Replacements in a nanobody against ribosomal protein bS6

The target is small ribosomal subunit protein bS6 from Bacteria candidate phyla.

Target sequence: MIMKKYELTILFAKDNKEAESATTAILKGLGVKKIKSNSWGVKPLAYPIKKHTEALYIYFEFEADPKTAKELGLKLKLQENIIRSLLVIAE

Starting nanobody, numbered sequentially: QVQLQESGGGLVQAGGSLRLSCVASGRTFGLDWRVWFRQAPGKERKFVAAIIRGAPFYAESVKGRFTISRDNAKNTVHLQMNSLKPEDTAVYYCHSVSEEELRAYWGKGTQVTVSS

A model of the two together, with the target as the first chain:
């Protein structure tokens, strides 16, 4: 099993105070390791996304195998409260 | 495949200014996000500023004092840091994201020390 470093940036509605803890719970439920998170705060969007003109940016770092990262991607697509997510592998 | 190199760190008195630079080399096409983070001793790494597709973003603690800018011709991003405070003391990291590659890149950091 080869562990890789990932960064996940998720955009939530600006008043979603539970967004960080809810996402952390999803990550823990998938068994990812070394979770770190940081709120970047509410920022304007360059263009509206799903009718939102602002978003709360939550940034995560974690370690996982690629199979788990794929499962995370699928699970995040099912979350209606997520405006946008970007999952990248870190070098 | 992408290397990020910070420069411009150092020791400065409170109230002073520094200008950090980060040069990207290697395959630099499509670096959509140019970001600065910092890590104070004993603390987690925190967001400072980003420029994403030309739009600047700032952490509240630095808004009005720091300015991020990008020179695409030189593959360089700058962080102009004015009115520096001792709490700005940290290692400053350059960070970049390519949305096309779904990859993030990190520099090795440059130390900024603000003395009272």
């Amino acid at each position: 099993m080869i562990m890789k470093k990932y960064e996940l940036t998720i955009l939530f509605a600006k008043d979603n105070k539970e967004a960080e803890s809810a996402t952390t719970a999803i990550l823990k439920g998938l068994g990812v390791k070394k979770i770190k998170s940081n709120s970047w705060g509410v920022k304007p969007l360059a263009y509206p996304i799903k009718k939102h003109t602002e978003a709360l940016y939550i940034y995560f770092e974690f370690e996982a195998d690629p199979k788990t990262a794929k499962e995370l991607g699928l699970k995040l697509k099912l979350q209606e409260n997520i405006i946008r997510s970007l999952l990248v592998i870190a070098e | 495949q992408v290397q990020l190199q910070e420069s411009g760190g150092g020791l400065v008195q409170a109230g002073g200014s520094l200008r950090l630079s980060c040069v990207a080399s290697g395959r630099t096409f499509g670096l959509d996000w140019r970001v600065w983070f910092r890590q104070a001793p004993g603390k987690e790494r925190k967001f400072v500023a980003a420029i994403i597709r030309g739009a600047p973003f700032y952490a509240e603690s630095v808004k009005g004092r720091f300015t991020i800018s990008r020179d695409n011709a030189k593959n360089t991003v700058h962080l102009q840091m004015n009115s520096l405070k001792p709490e700005d003391t940290a290692v400053y990291y350059c960070h970049s994201v390519s949305e096309e590659e779904l990859r993030a890149y990190w520099g090795k950091g440059t130390q900024v020390t603000v003395s009272s």

All structures and binding outcomes here are computed predictions, with no experiment behind them.

1. The first step is L102I/Y105L in the binder's CDR3. L102 rests on target V88 and shares a backbone hydrogen bond with target I89, while Y105 lies against target E91. The pair is expected to hurt badly. No reliable complex emerges, and either replacement could be responsible.

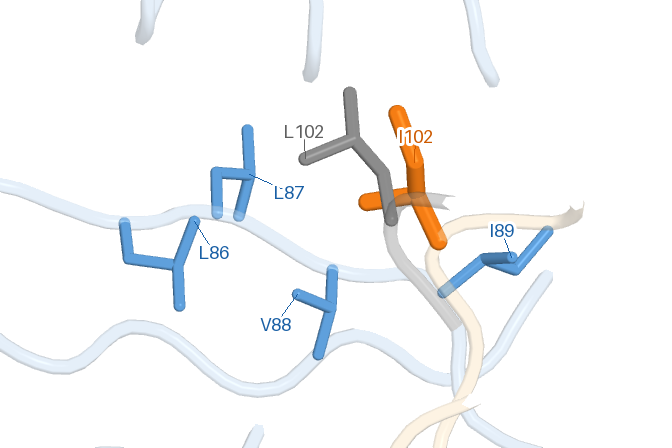
L102I beside target L86, L87, V88 and I89, with the old side chain gray, the new one orange and target residues blue. These views use one predicted model apiece and draw its polar contacts as dashes; a bond that most other predictions lack is treated as absent in the text.

2. L102K alone replaces the same leucine on target V88. This is expected to be a stronger binder and becomes the incumbent. Lysine keeps the backbone bond and the packing, presumably through its hydrocarbon stem, so the contacts do not explain the gain.

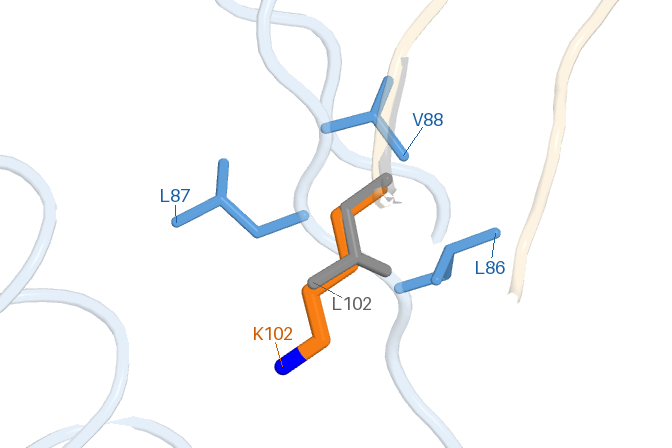
L102K with target L86, L87 and V88.

3. F57M/K102W/R103L changes CDR2's F57, which touches target K43 and Y57, along with K102 on target V88 and R103, which contacts target I89 and salt-bridges target E91. The set is predicted to be very harmful. The binding mode becomes uncertain; leucine cannot form the salt bridge, but that is only one possible cause.

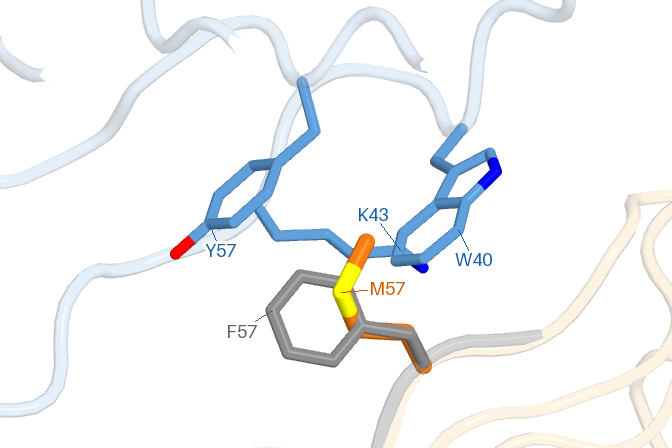
F57M with target W40, K43 and Y57.

4. In A50M/Y105N, CDR2's A50 only grazes target W40, and Y105 leans on target E91. A much weaker binder is expected. With no dependable placement, both crowding by methionine and loss of the tyrosine ring remain plausible reasons.

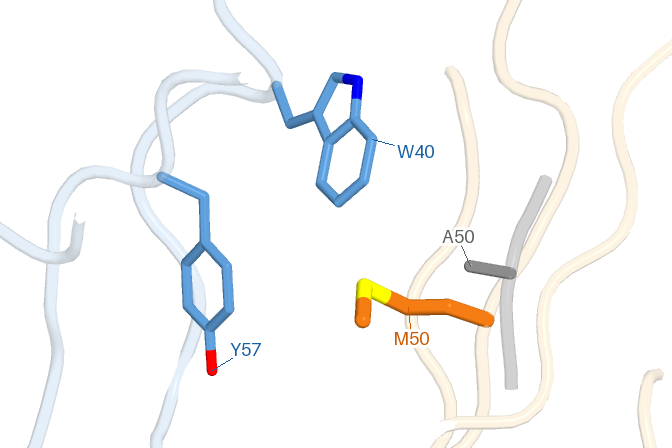
A50M near target W40 and Y57.

5. E99F replaces a CDR3 glutamate that salt-bridges target R84 and lies against target L86. It is expected to hurt severely. The nanobody no longer docks convincingly, suggesting that a bulky, uncharged ring cannot substitute for the charge pair.

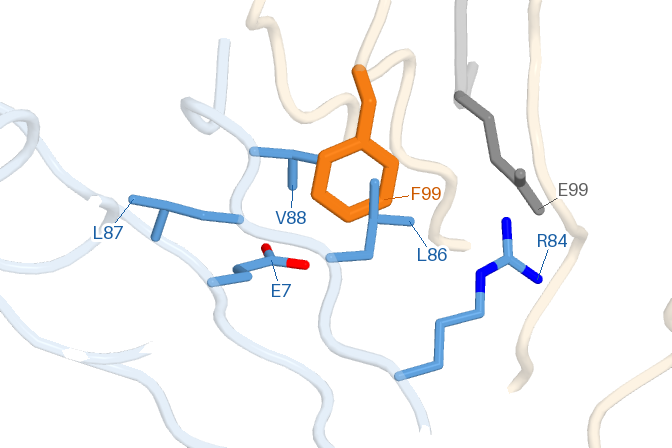
E99F among target E7, R84, L86, L87 and V88.

6. I52W/E99D/Y105H alters CDR2's I52, which brushes target W40, plus E99 at target R84 and Y105 at target E91. The combination is predicted to be highly harmful, leaving no trustworthy structure. Tryptophan may be too large or aspartate too short, but the effects cannot be separated.

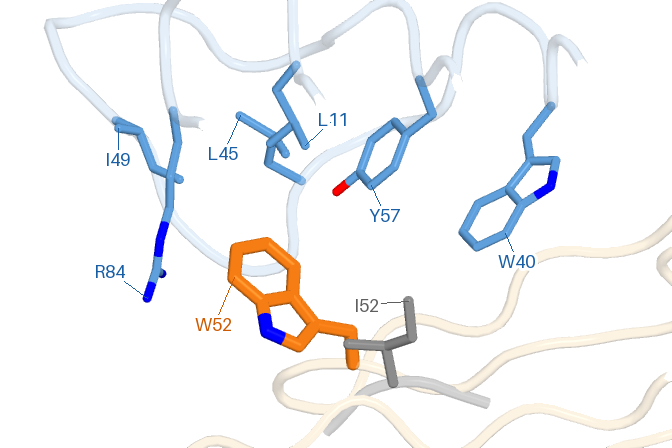
I52W with target L11, W40, L45, I49, Y57 and R84.

7. K102L/Y105H restores the leucine at target V88 and replaces the tyrosine on target E91. This is expected to be a weaker binder than the incumbent. Both positions keep their contacts, and framework F47 gains a hydrogen bond to target N38 involving the backbone. Undoing step 2 may account for the decline, and histidine at 105 is at least compatible with docking.

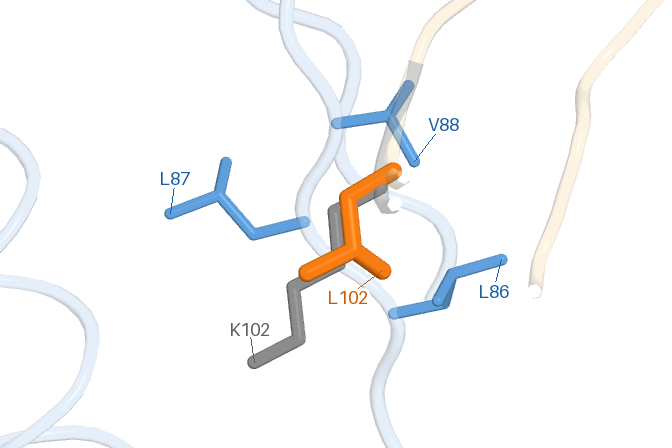
K102L beside target L86, L87 and V88.

8. R53D reverses the charge of a CDR2 arginine that sits near the likewise positive target R84. The replacement is expected to hurt greatly. Aspartate finds no stable partner, and K102 loses its packing on target V88. Perhaps the short acid cannot reach the target, so an opposite charge achieves little.

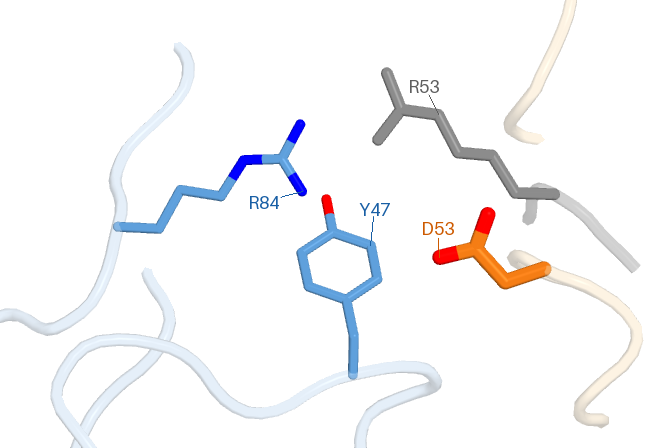
R53D near target Y47 and R84.

9. F57G/E99P/K102I changes the binder residues touching target K43 and Y57, R84 and L86, and V88, respectively. A far weaker binder is expected, with no well-defined complex. Losing a ring, losing a salt bridge and constraining CDR3 with proline could all contribute.

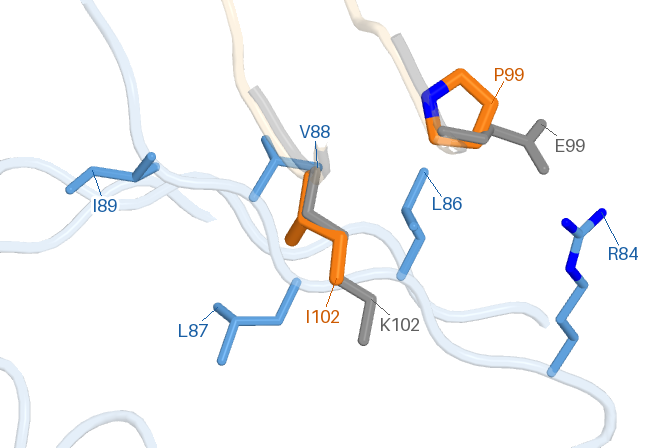
K102I and E99P with target R84, L86, L87, V88 and I89.

10. A104Y enlarges a CDR3 alanine that touches target A90 and forms backbone hydrogen bonds with target I89 and E91. It is predicted to be very harmful. Docking becomes unreliable, probably because backbones paired this closely leave no room for a ring.

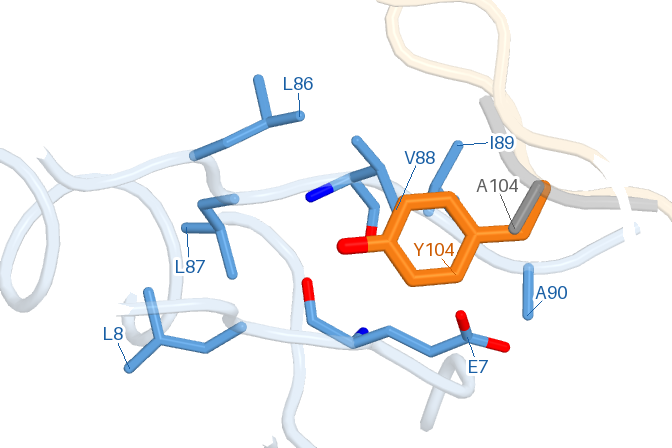
A104Y with target E7, L8 and L86 through A90.

11. G30S/K102G involves CDR1's G30, which has no lasting target contact, and K102 on target V88. The pair is expected to hurt badly, and no credible complex forms. Glycine could loosen the paired CDR3 backbone, though serine might also distort CDR1.

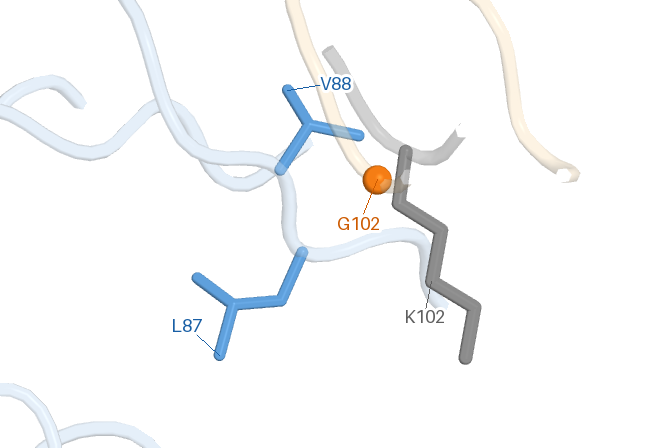
K102G beside target L87 and V88.

12. I52S/Y58W/R103V replaces two CDR2 residues in light contact with target W40 and K43, respectively, and the arginine paired with target E91. This is expected to be a much weaker binder. Its placement is unresolved. As in step 3, the salt bridge is removed, but other replacements cloud the interpretation.

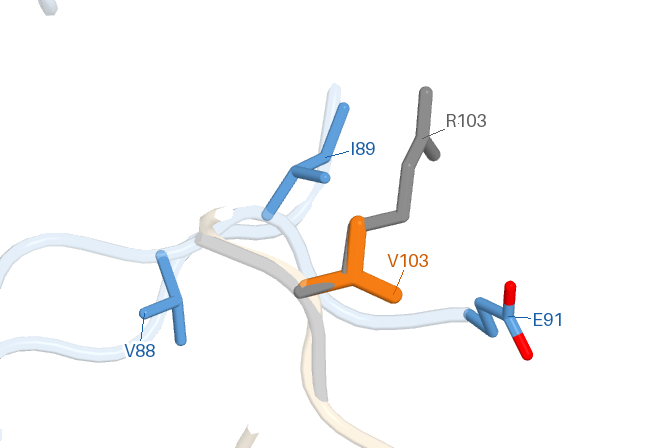
R103V with target V88, I89 and E91.

13. F57I/A104S changes the ring on target K43 and Y57 and the alanine against target A90. Together they are predicted to be helpful, giving a new incumbent. I57 retains the contact with target K43. S104 keeps both backbone bonds and adds a hydrogen bond to target E7, although CDR1's W33 loses its packing on target W40. Serine seems small enough to fit, but neither replacement can take sole credit.

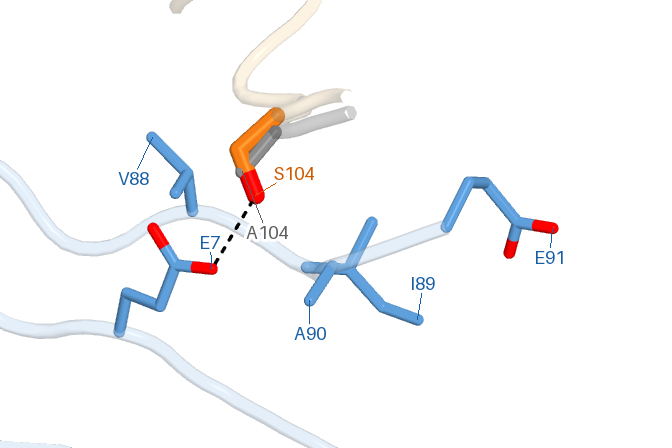
A104S with target E7 and V88 through E91.

14. S104T adds a methyl group to the serine bonded to target E7, I89 and E91. The addition is expected to hurt severely. No convincing complex remains, which suggests that this site excludes even a small branch.

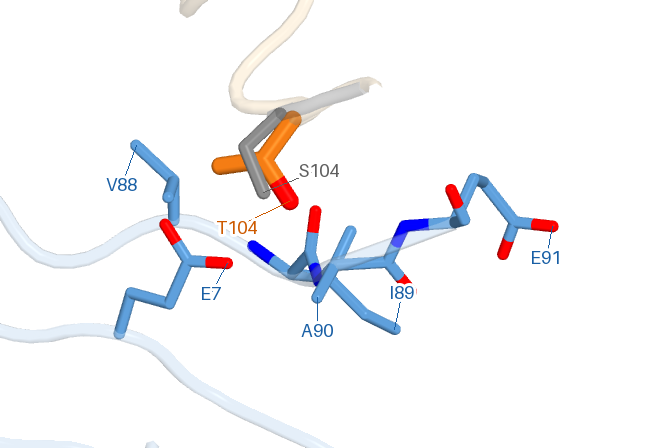
S104T with target E7 and V88 through E91.

15. Y58Q/E99M/S104Y alters Y58, hydrogen-bonded to target K43 through backbone, along with E99 at target R84 and S104 at target E7. The trio is predicted to be highly harmful. The uncertain docking fits steps 5 and 10, where removing the charge at 99 or placing tyrosine at 104 each comes with the same result.

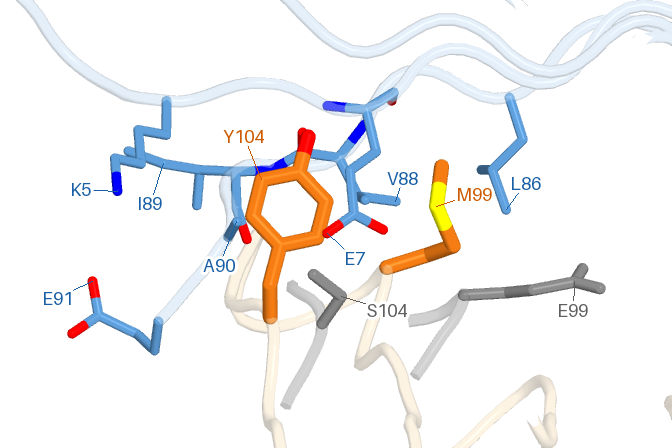
S104Y and E99M with target K5, E7, L86 and V88 through E91.

16. V97I lengthens a CDR3 valine that just reaches target L86 and V88. It is expected to help and becomes the incumbent. Isoleucine still touches them only lightly, while W33 regains its packing on target W40. The extra carbon may fill space beside this hydrophobic patch and settle neighboring side chains.

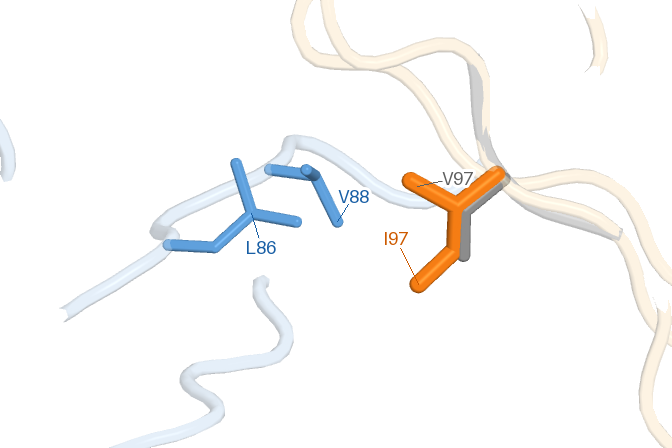
V97I near target L86 and V88.

17. R53Y replaces the arginine near target R84 with a neutral ring. A weaker binder is expected. Tyrosine merely skims target A46 and R84, apparently gaining too little packing to make up for the arginine.

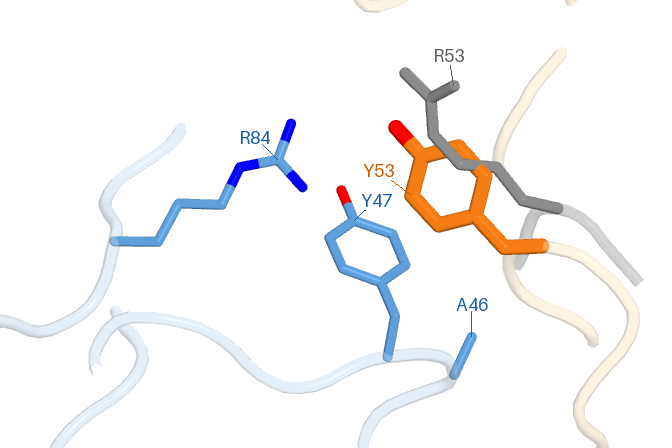
R53Y with target A46, Y47 and R84.

18. R53Y/A55R/S104A combines that replacement near target R84 with changes to CDR2's A55, which touches target A46, and S104, bonded to target E7. This is expected to be a stronger binder and takes over as incumbent. Y53 now packs against target A46 and Y47, and R55 against target P44 and A46. A104 gives up the E7 bond but keeps the backbone pairing. Since tyrosine alone is predicted to hurt, the gain needs one or both of the other replacements, perhaps through broader coverage of this target loop.

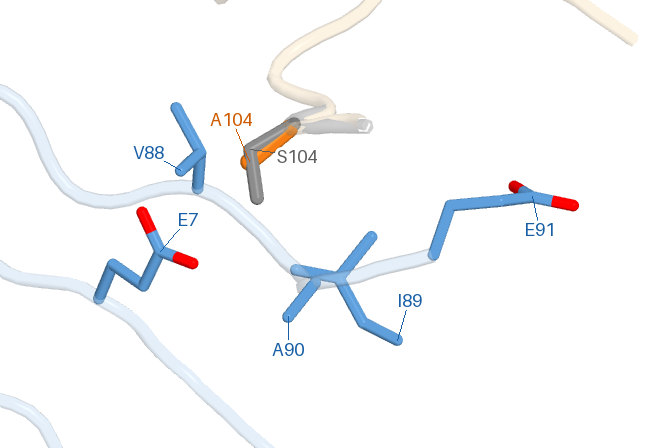
S104A with target E7 and V88 through E91.

19. R103Y replaces the arginine that rests on target I89 and salt-bridges target E91. It is predicted to be harmful, so the incumbent stays. Tyrosine packs against both residues, and K102 picks up contact with target V88, but this packing seemingly cannot repay the lost charge pair.

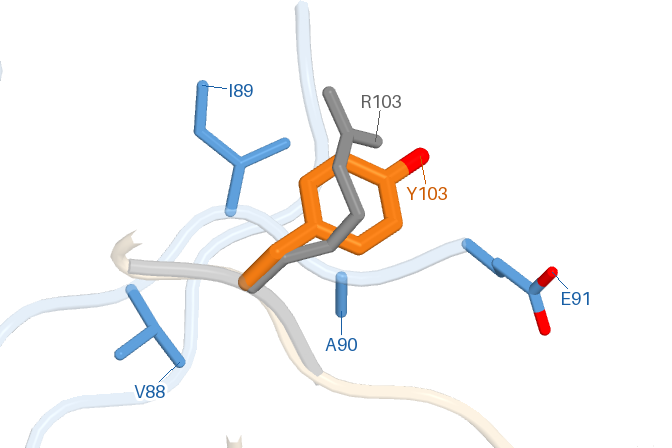
R103Y with target V88, I89, A90 and E91.

The best design is the one from step 18. It carries R53Y/A55R/F57I/V97I/L102K, has a confidently modelled interface and is expected to be a far stronger binder than the start.

Final sequence: QVQLQESGGGLVQAGGSLRLSCVASGRTFGLDWRVWFRQAPGKERKFVAAIIYGRPIYAESVKGRFTISRDNAKNTVHLQMNSLKPEDTAVYYCHSISEEEKRAYWGKGTQVTVSS

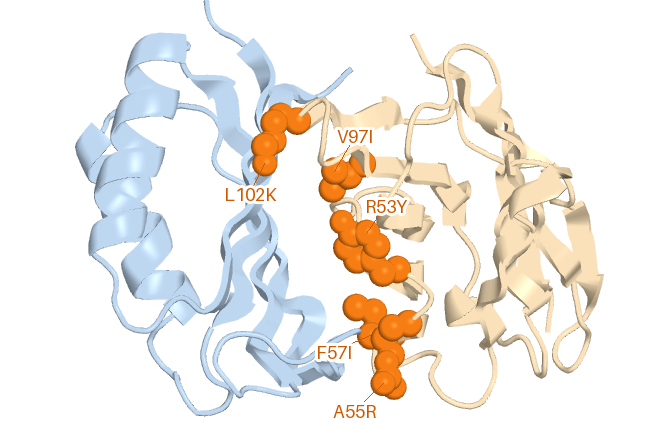
The final complex, with the target pale blue, the binder pale orange and side chains that differ from the start as orange spheres.

The predictions favor a CDR3 whose backbone pairs with target I89 and E91 through binder positions 102 and 104. Position 104 needs alanine or serine, and lysine does better than leucine at 102. Two salt bridges appear worth keeping: binder E99 to target R84, and binder R103 to target E91. Isoleucine suits binder position 97, beside target L86.

In CDR2, the favored combination is Y53, R55 and I57, covering target W40, K43, P44, A46 and Y47. The model also relies on binder residues never varied here: W33 and F47 on target W40, F37 on target Y59, H95 and W106 bonded to target E7, and the salt bridges from R45 to target E61 and E60 to target K43.

The predictions argue against branching or bulk at binder position 104, aromatic rings in place of the charges at 99 and 103, and aspartate or tyrosine introduced alone at 53.